Engineer: The binder covers a largely hydrophobic, mostly helical surface, edged with charged side chains, on an Ead/Ea22-like family protein from Cronobacter.

The target sequence is: MNNTKELMAKLKAAAEKAKDDFRPNVVVSTRDVLELIAALEAAEKRNAGLEARAVKLPDNCEHDVMAPVASFMYEDGYEFDGEDYSALAGRVRSELETVLRRSLRAAGINLETGGE

The starting design, a 68-residue minibinder with three helices, is: PKRLIEKLRSSIERAKSSDESLMSAVELIVMIALAIERFEEDEEIREELEELLEEAEEVLDEAVEELQ

Predicted starting complex, target first:
């Protein structure tokens, strides 16, 4: 999409110059107009697809399963401490992401990775 | 470990009728996979867990189809 950003900057500059010169119209290439329209249509299609098929891994999703997981991992008097718990929680979150991503990929759906 | 299997079996049945069957199935698959690792030396328990894993994967596949 670097070409799209350059195209936008080019067209914006041309329109701003025409405005500064008090001209109601600007002359630009037919190719540039068609490229912008194609980029917009592609972006609208992508956005609609994302809205219809977006799936996000919930923040702290591992918390829902950590009690039973820790229970059977450390059953029979095994001593569990917070450092081991934190590592296990990280592993659980990683496995949840892996399973979800794999299944959605089979259906052609992208998993949104969480930002902050 | 027999109690864990009964709980997992009940959770799978609950997931089949849940509005959030996708995440429920994902959570079950991860729990079962970790349980298989934990009890890998107990062949009977491992085999039962592997059966439950297949059931959970079927729930996941069905939930994913509903997204299409």
């Amino acid at each position: 999409m670097n070409n799209t950003k350059e195209l936008m900057a080019k067209l914006k500059a041309a329109a701003e110059k025409a405005k500064d010169d008090f001209r109601p119209n600007v002359v630009v290439s037919t190719r540039d107009v068609l490229e912008l329209i194609a980029a917009l249509e592609a972006a609208e299609k992508r956005n609609a697809g994302l809205e219809a098929r977006a799936v996000k891994l919930p923040d702290n999703c591992e918390h829902d399963v950590m009690a039973p997981v820790a229970s059977f991992m450390y059953e029979d008097g095994y001593e569990f401490d917070g450092e081991d718990y934190s590592a296990l929680a990280g592993r659980v979150r990683s496995e949840l992401e892996t399973v979800l991503r794999r299944s959605l990929r089979a259906a052609g759906i992208n998993l949104e990775t969480g930002g902050e | 470990p027999k109690r864990l299997i009964e709980k997992l079996r009940s959770s799978i049945e609950r997931a089949k009728s849940s509005d959030e069957s996708l995440m429920s199935a994902v959570e079950l698959i991860v729990m079962i996979a970790l349980a298989i690792e934990r009890f890998e030396e107990d062949e009977e328990i491992r085999e039962e867990l592997e059966e439950l894993l297949e059931e959970a994967e079927e729930v996941l596949d069905e939930a994913v189809e509903e997204l299409q």

How do they meet?

Analyst: All the structures and binding outcomes here are computed, not measured. The binder's second helix lies along target Val65, Val69, Phe72, Leu96, Val99 and Leu100. Its first helix also reaches Phe72, and its third meets target Ser103 and Ile109.

Engineer: Each candidate builds on the best design so far. What does Leu4Arg + Ala35Lys do?

Analyst: Predicted binding is far weaker, with no reliable placement of the binder. Both original residues rest against target Phe72, so charged side chains probably suit that aromatic patch poorly.

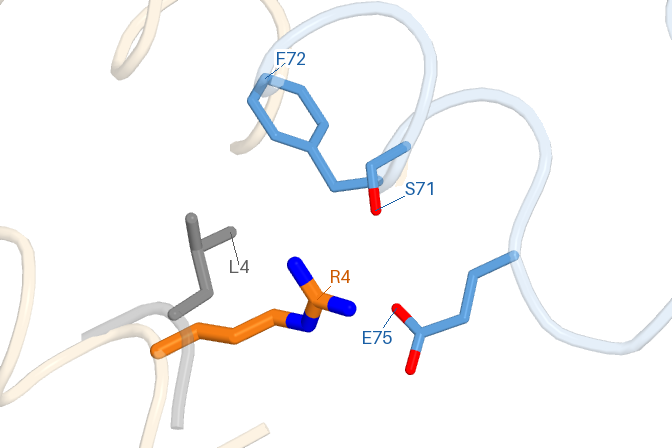
Leu4Arg overlaid on the earlier pose near target Phe72 and Glu75, with the old side chain gray, the new one orange and target residues blue. The close-ups each come from a single predicted structure, whose polar contacts are dashed; only those that persist from model to model count as bonds in the text.

Engineer: What about Leu4Val + Leu34Met + Leu60Ala + Leu67Tyr?

Analyst: The modelled interface deteriorates sharply, leaving no trustworthy pose. These leucines span all three binder helices and touch target Val69, Phe72, Ser103 and Ile109. Their packing may be disrupted, but no single mutation can be blamed.

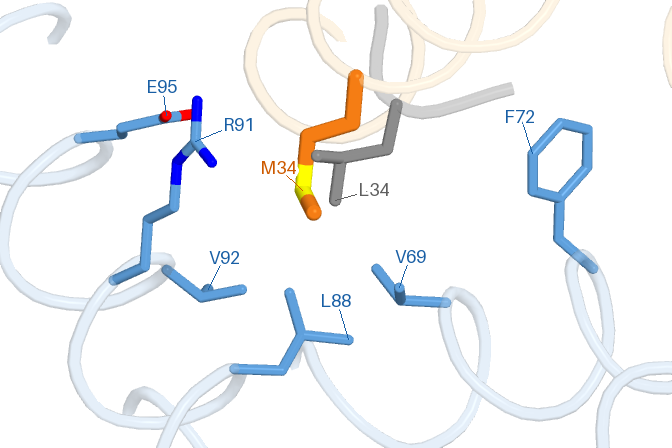
Leu34Met near target Val69, Phe72 and Leu88.

Engineer: And Glu27Gln + Phe39Glu, on the second helix?

Analyst: This candidate is predicted to bind far worse, and its position is uncertain. Glutamine would remove a like charge beside target Asp64, but glutamate replaces a ring lying against target Phe72, which may be the costlier change.

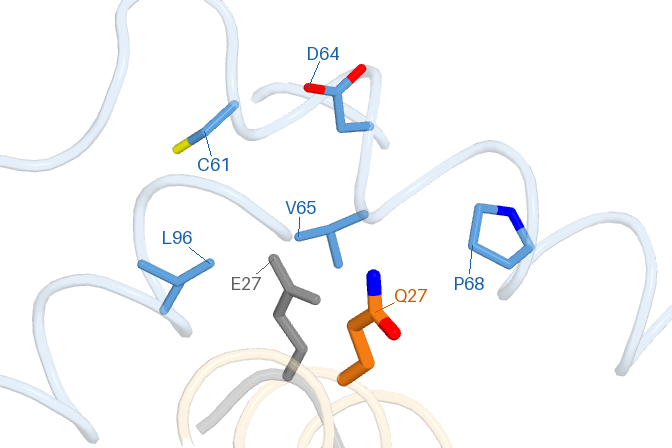
Glu27Gln near target Asp64, Val65 and Leu96.

Engineer: How does Pro1Ala + Glu27Leu + Arg38Ala + Val64His fare?

Analyst: Predicted binding is again much weaker, without a dependable pose. Binder Pro1 has no steady contact to lose, whereas Arg38 hydrogen-bonds to the backbone of target Phe72 and Met73, and binder Val64 touches target Ser103. Alanine's short reach may matter, but the effects cannot be separated.

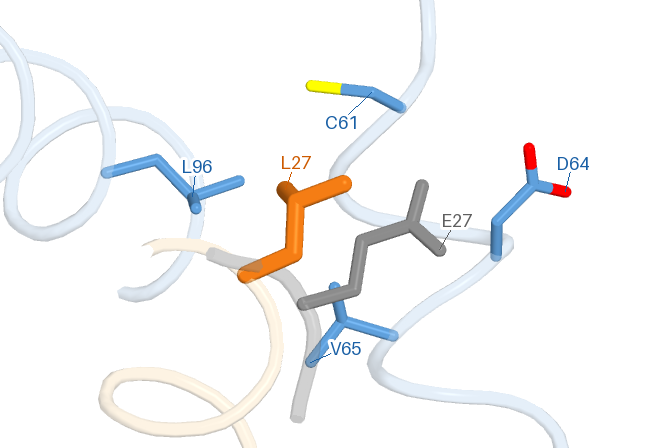
Glu27Leu beside target Asp64, Val65 and Leu96.

Engineer: What happens with Leu4Ile + Glu27Arg?

Analyst: The modelled interface deteriorates. Isoleucine still touches target Phe72. The new arginine keeps target Val65, but loses Leu96 and forms no salt bridge with Asp64. Binder Leu34 also leaves target Val69 and Phe72. These losses may outweigh a new salt bridge between binder Arg38 and target Asp76.

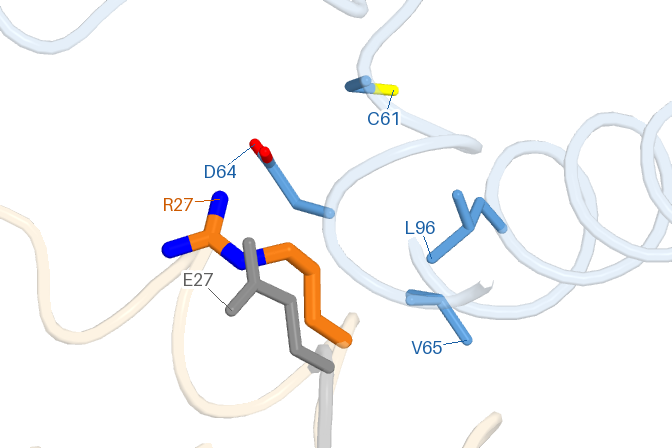
Glu27Arg with target Asp64, Val65 and Leu96.

Engineer: And Glu37His alone?

Analyst: It is predicted to bind far worse, with no convincing pose. Binder Glu37 forms a salt bridge with target Arg91, but the contacts do not establish whether the trouble is losing that bridge or introducing histidine.

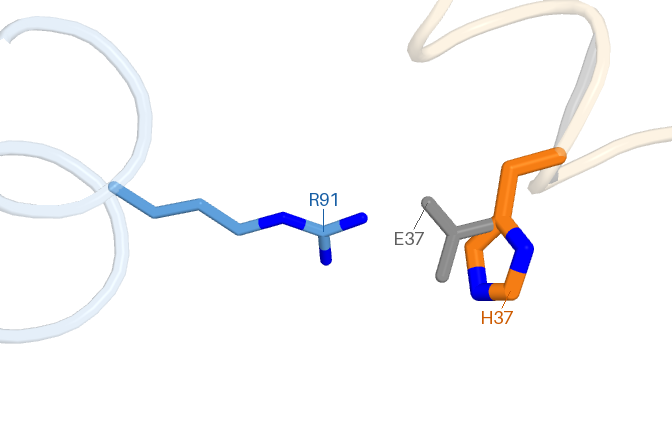
Glu37His overlaid on the earlier pose beside target Arg91.

Engineer: What does Glu27Lys + Arg38Phe give?

Analyst: Predicted binding is stronger, making this the best design so far. Lysine turns the likely repulsion from target Asp64 into a salt bridge while keeping Val65 and Leu96. Phenylalanine gives up arginine's backbone hydrogen bonds and lies against target Phe72, Met73 and Asp76. Either charge matching or aromatic packing could contribute.

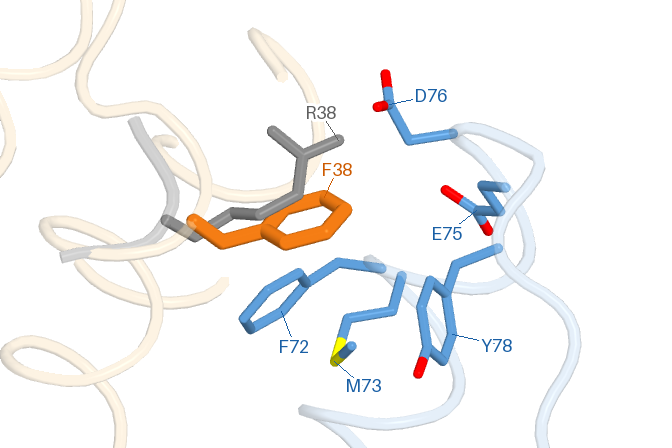
Arg38Phe near target Phe72, Met73 and Asp76.

Engineer: With those carried forward, what does Ala35Phe do?

Analyst: Predicted binding is about the same, so it is not kept. The ring reaches target Val69 as well as Phe72, but binder Phe38 trades target Phe72 and Asp76 for Val69. The gains and losses may cancel.

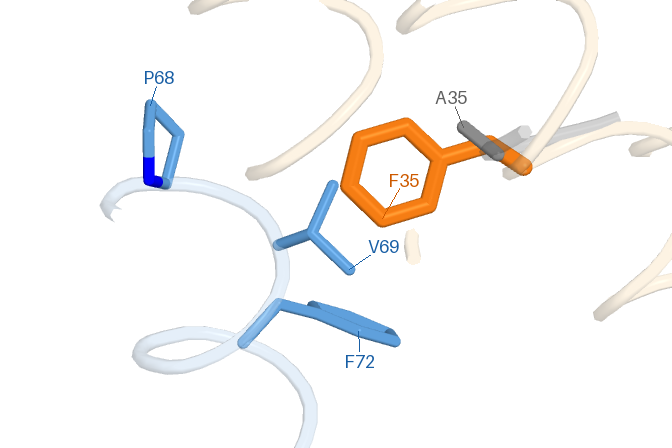
Ala35Phe beside target Pro68, Val69 and Phe72.

Engineer: How about Met31Gln + Leu34Phe + Phe39Ile + Leu67Tyr?

Analyst: The modelled interface deteriorates greatly, and the binder shifts. Its residue 34 leaves target Val69 for Met66, Leu88, Arg91 and Val92, while glutamine hydrogen-bonds to the backbone of target Val65. Binder Lys27 loses its salt bridge and Met23 loses target Pro58, so the new contacts seem to displace useful ones.

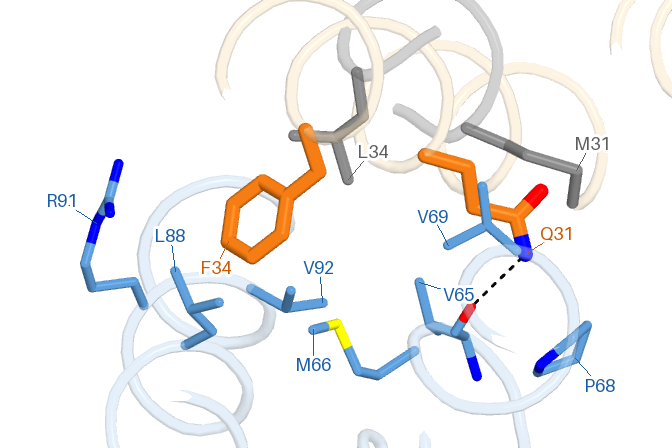
Leu34Phe and Met31Gln among target Val65, Val69, Leu88 and Val92.

Engineer: What about Val26Ala, on the second helix?

Analyst: It is predicted to bind better and is carried forward. Valine touches target Leu96, Val99 and Leu100, and alanine keeps only Leu100. However, binder Val30 gains target Val92, and binder Leu34 gains target Leu88. The smaller side chain probably lets the helix settle more snugly.

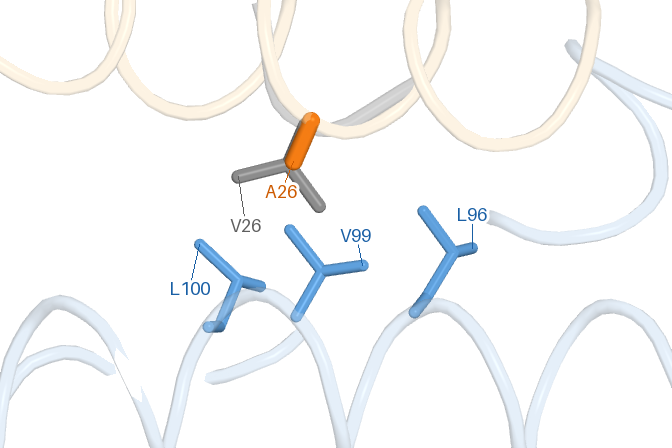
Val26Ala facing target Leu96, Val99 and Leu100.

Engineer: And Met23Arg + Glu37Thr?

Analyst: Predicted binding is weaker. Methionine nestles against target Leu57, Pro58 and Leu100, while arginine offers just a hydrogen bond to the backbone of target Lys56. Threonine drops the bridge to target Arg91. The lost hydrophobic packing is a plausible cause, though it is not isolated.

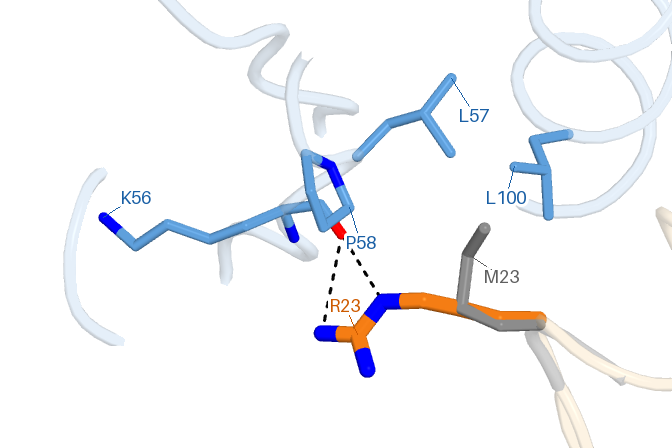
Met23Arg near target Lys56, Leu57, Pro58 and Leu100.

Engineer: What comes of Arg3Leu + Ala35Gly + Leu60Pro + Leu67Ala?

Analyst: The modelled interface deteriorates badly. Glycine only grazes target Phe72, proline hardly reaches target Ser103, and alanine loses target Ile109. Binder Leu22 also parts from target Val55 and Leu100. Glycine and proline tend to destabilize helices, which may compound the lost packing.

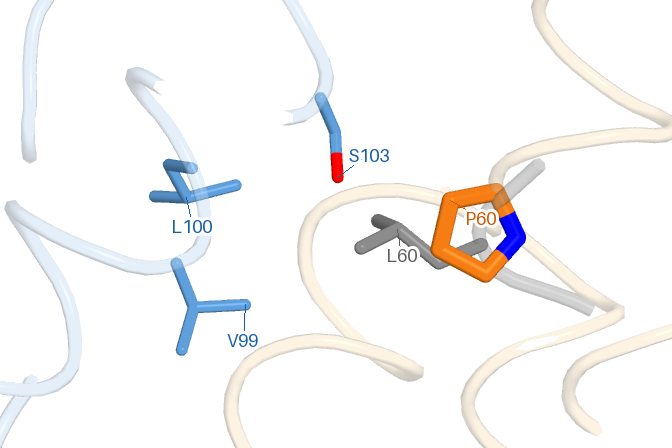
Leu60Pro near target Val99, Leu100 and Ser103.

Engineer: How does Leu4Met + Lys7Trp + Leu34Val + Ala35Phe fare?

Analyst: The modelled interface improves, and all four mutations stay. Tryptophan reaches target Pro68 and Phe72, where lysine had no lasting contact, and phenylalanine spans target Val69, Phe72 and Met73. Methionine and valine keep their predecessors' partners. Binder Arg3 gains a salt bridge with target Glu75, and binder Phe38 reaches target Phe80. Since Ala35Phe alone was neutral earlier, any benefit from it probably depends on its neighbours.

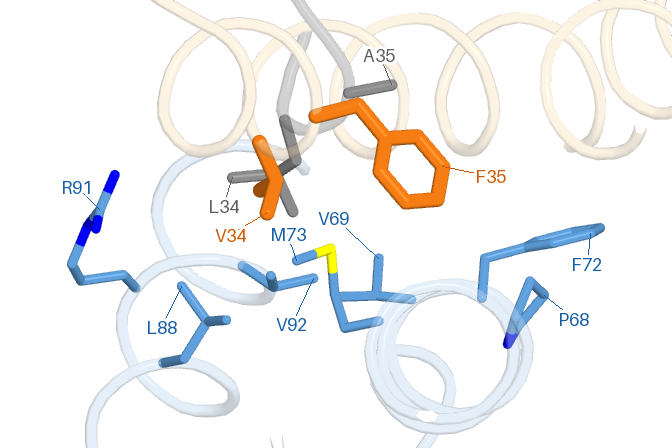
Leu34Val and Ala35Phe with target Val69, Phe72, Met73 and Leu88.

Engineer: What about Arg3Lys + Leu22Ala + Val30Trp + Phe35Tyr?

Analyst: Predicted binding is far weaker. Lysine loses the bridge to target Glu75, and alanine gives up most of leucine's packing against target Val55, Leu100 and Leu104. Tryptophan trades target Val92 for Val99, possibly crowding out binder Ile29. Tyrosine's new backbone hydrogen bonds apparently do not compensate.

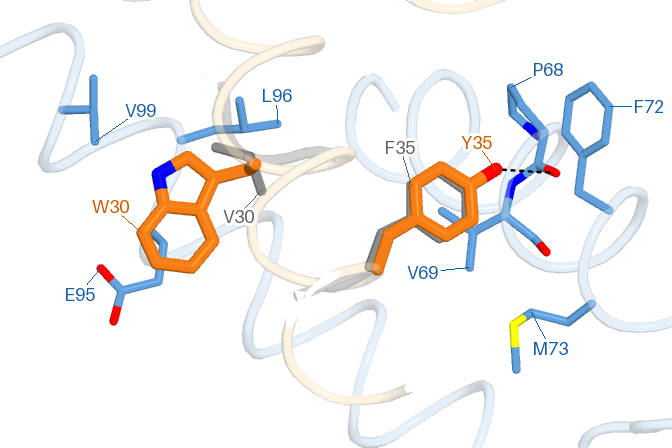
Phe35Tyr and Val30Trp with target Val69, Phe72, Leu96 and Val99.

Engineer: And Glu37Gln by itself?

Analyst: Predicted binding is essentially unchanged, and glutamate stays. The bridge to target Arg91 disappears, so it looks dispensable in this design. Its loss alone is therefore a doubtful explanation for the earlier histidine result.

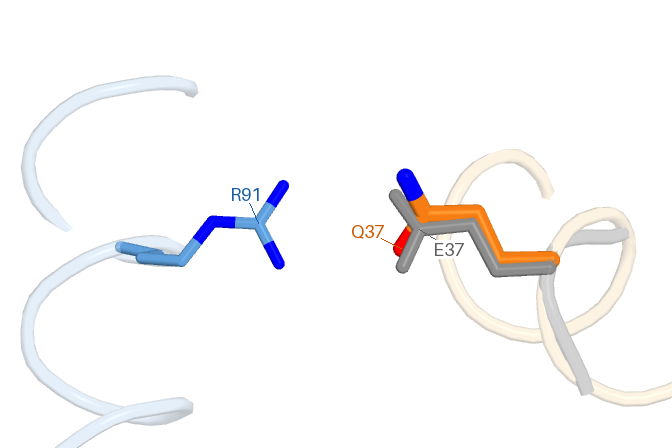
Glu37Gln beside target Arg91.

Engineer: What does Met31Arg + Phe35Asn + Glu37Tyr + Phe38Tyr do?

Analyst: This candidate is predicted to bind worse. Arginine adds hydrogen bonds to the backbone of target Asp64 and Val65, but asparagine merely brushes Val69. Binder residue 38 loses target Tyr78 and Phe80, and residue 37 loses its bridge. Polar contacts seem a poor exchange for the aromatic packing.

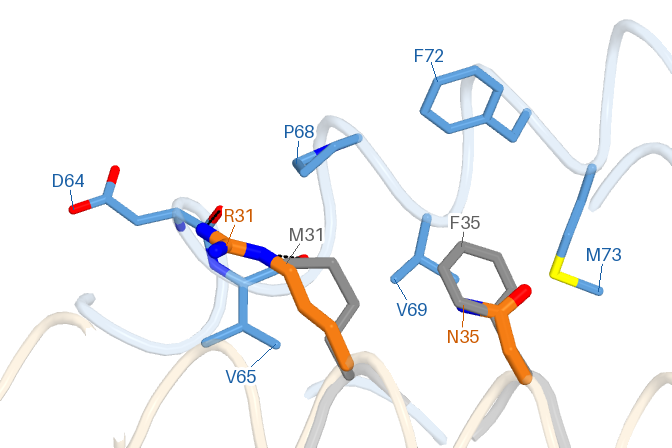
Met31Arg and Phe35Asn near target Asp64, Val65, Val69 and Phe72.

Engineer: How about Arg3Tyr + Lys27Leu + Val64Leu + Gln68Tyr?

Analyst: The modelled interface deteriorates. The replacements still touch their target neighbours, and the binder's tail gains hydrogen bonds, but the salt bridges to target Glu75 and Asp64 vanish. That may explain it, although binder Leu22, Ile29 and Leu60 also lose packing.

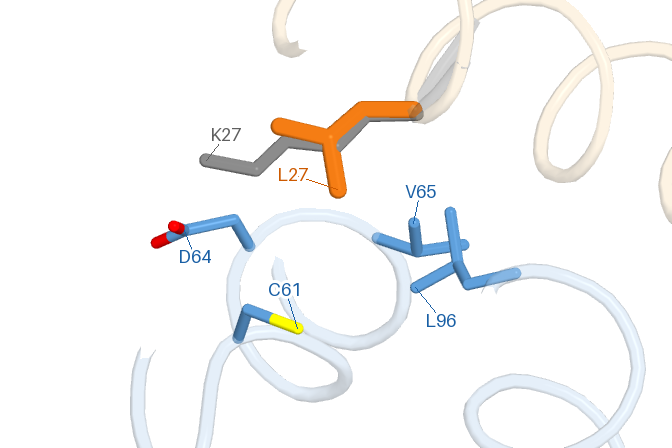
Lys27Leu beside target Asp64, Val65 and Leu96.

Engineer: And Ile29Tyr + Val34Phe + Phe35Tyr + Phe39Thr?

Analyst: Predicted binding is weaker. Binder residue 29 keeps target Val99, but phenylalanine at 34 again leaves target Val69. Tyrosine at 35 hydrogen-bonds to the backbone of target Pro68 while losing Met73, and threonine loses both Met73 and Asp76. Thinner coverage of this target helix may be responsible.

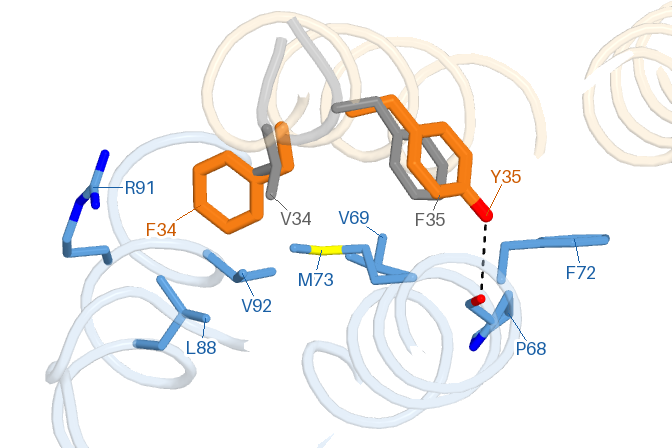
Val34Phe and Phe35Tyr among target Pro68, Val69, Met73 and Leu88.

Engineer: Which design is best overall?

Analyst: The one carrying Leu4Met + Lys7Trp + Val26Ala + Glu27Lys + Leu34Val + Ala35Phe + Arg38Phe. It is predicted to bind far better than the start, with a confidently modelled interface.

Its sequence is: PKRMIEWLRSSIERAKSSDESLMSAAKLIVMIAVFIEFFEEDEEIREELEELLEEAEEVLDEAVEELQ

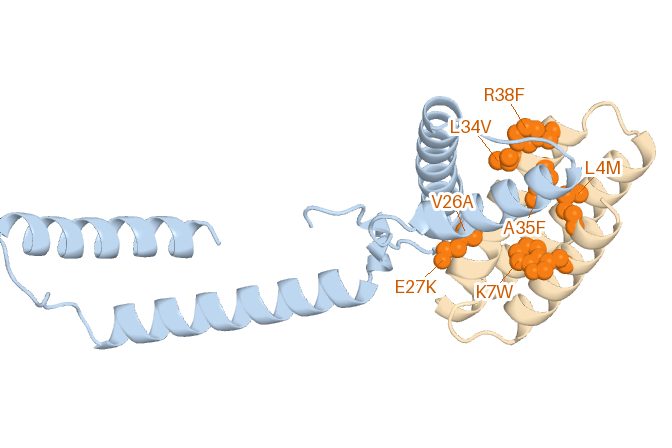
The final complex, with the target pale blue, the binder pale orange and side chains that differ from the start as orange spheres.

Engineer: What does this target want from a binder?

Analyst: The predictions favor hydrophobic and aromatic coverage from target Pro68 to Phe80, supplied by binder Met4, Trp7, Met31, Phe35, Phe38 and Phe39. Around target Leu100 they favor binder Leu22 and Met23, with a small alanine at 26, the only improvement traced to a single mutation. Compact hydrophobic side chains at binder positions 30 and 34 seem to suit the middle of the interface, while Leu60, Val64 and Leu67 extend it to target Ser103 and Ile109.

They also favor positive residues that reach the target's acids: binder Lys27 for Asp64 and Arg3 for Glu75. Binder position 37 tolerates glutamine, but histidine fares badly in the starting design. On the less certain evidence of combined mutations, the predictions disfavor charges at binder positions 4, 23, 35 and 39, bulky rings at 30 and 34, helix-breaking residues, and hydrogen bonds gained at the expense of packing.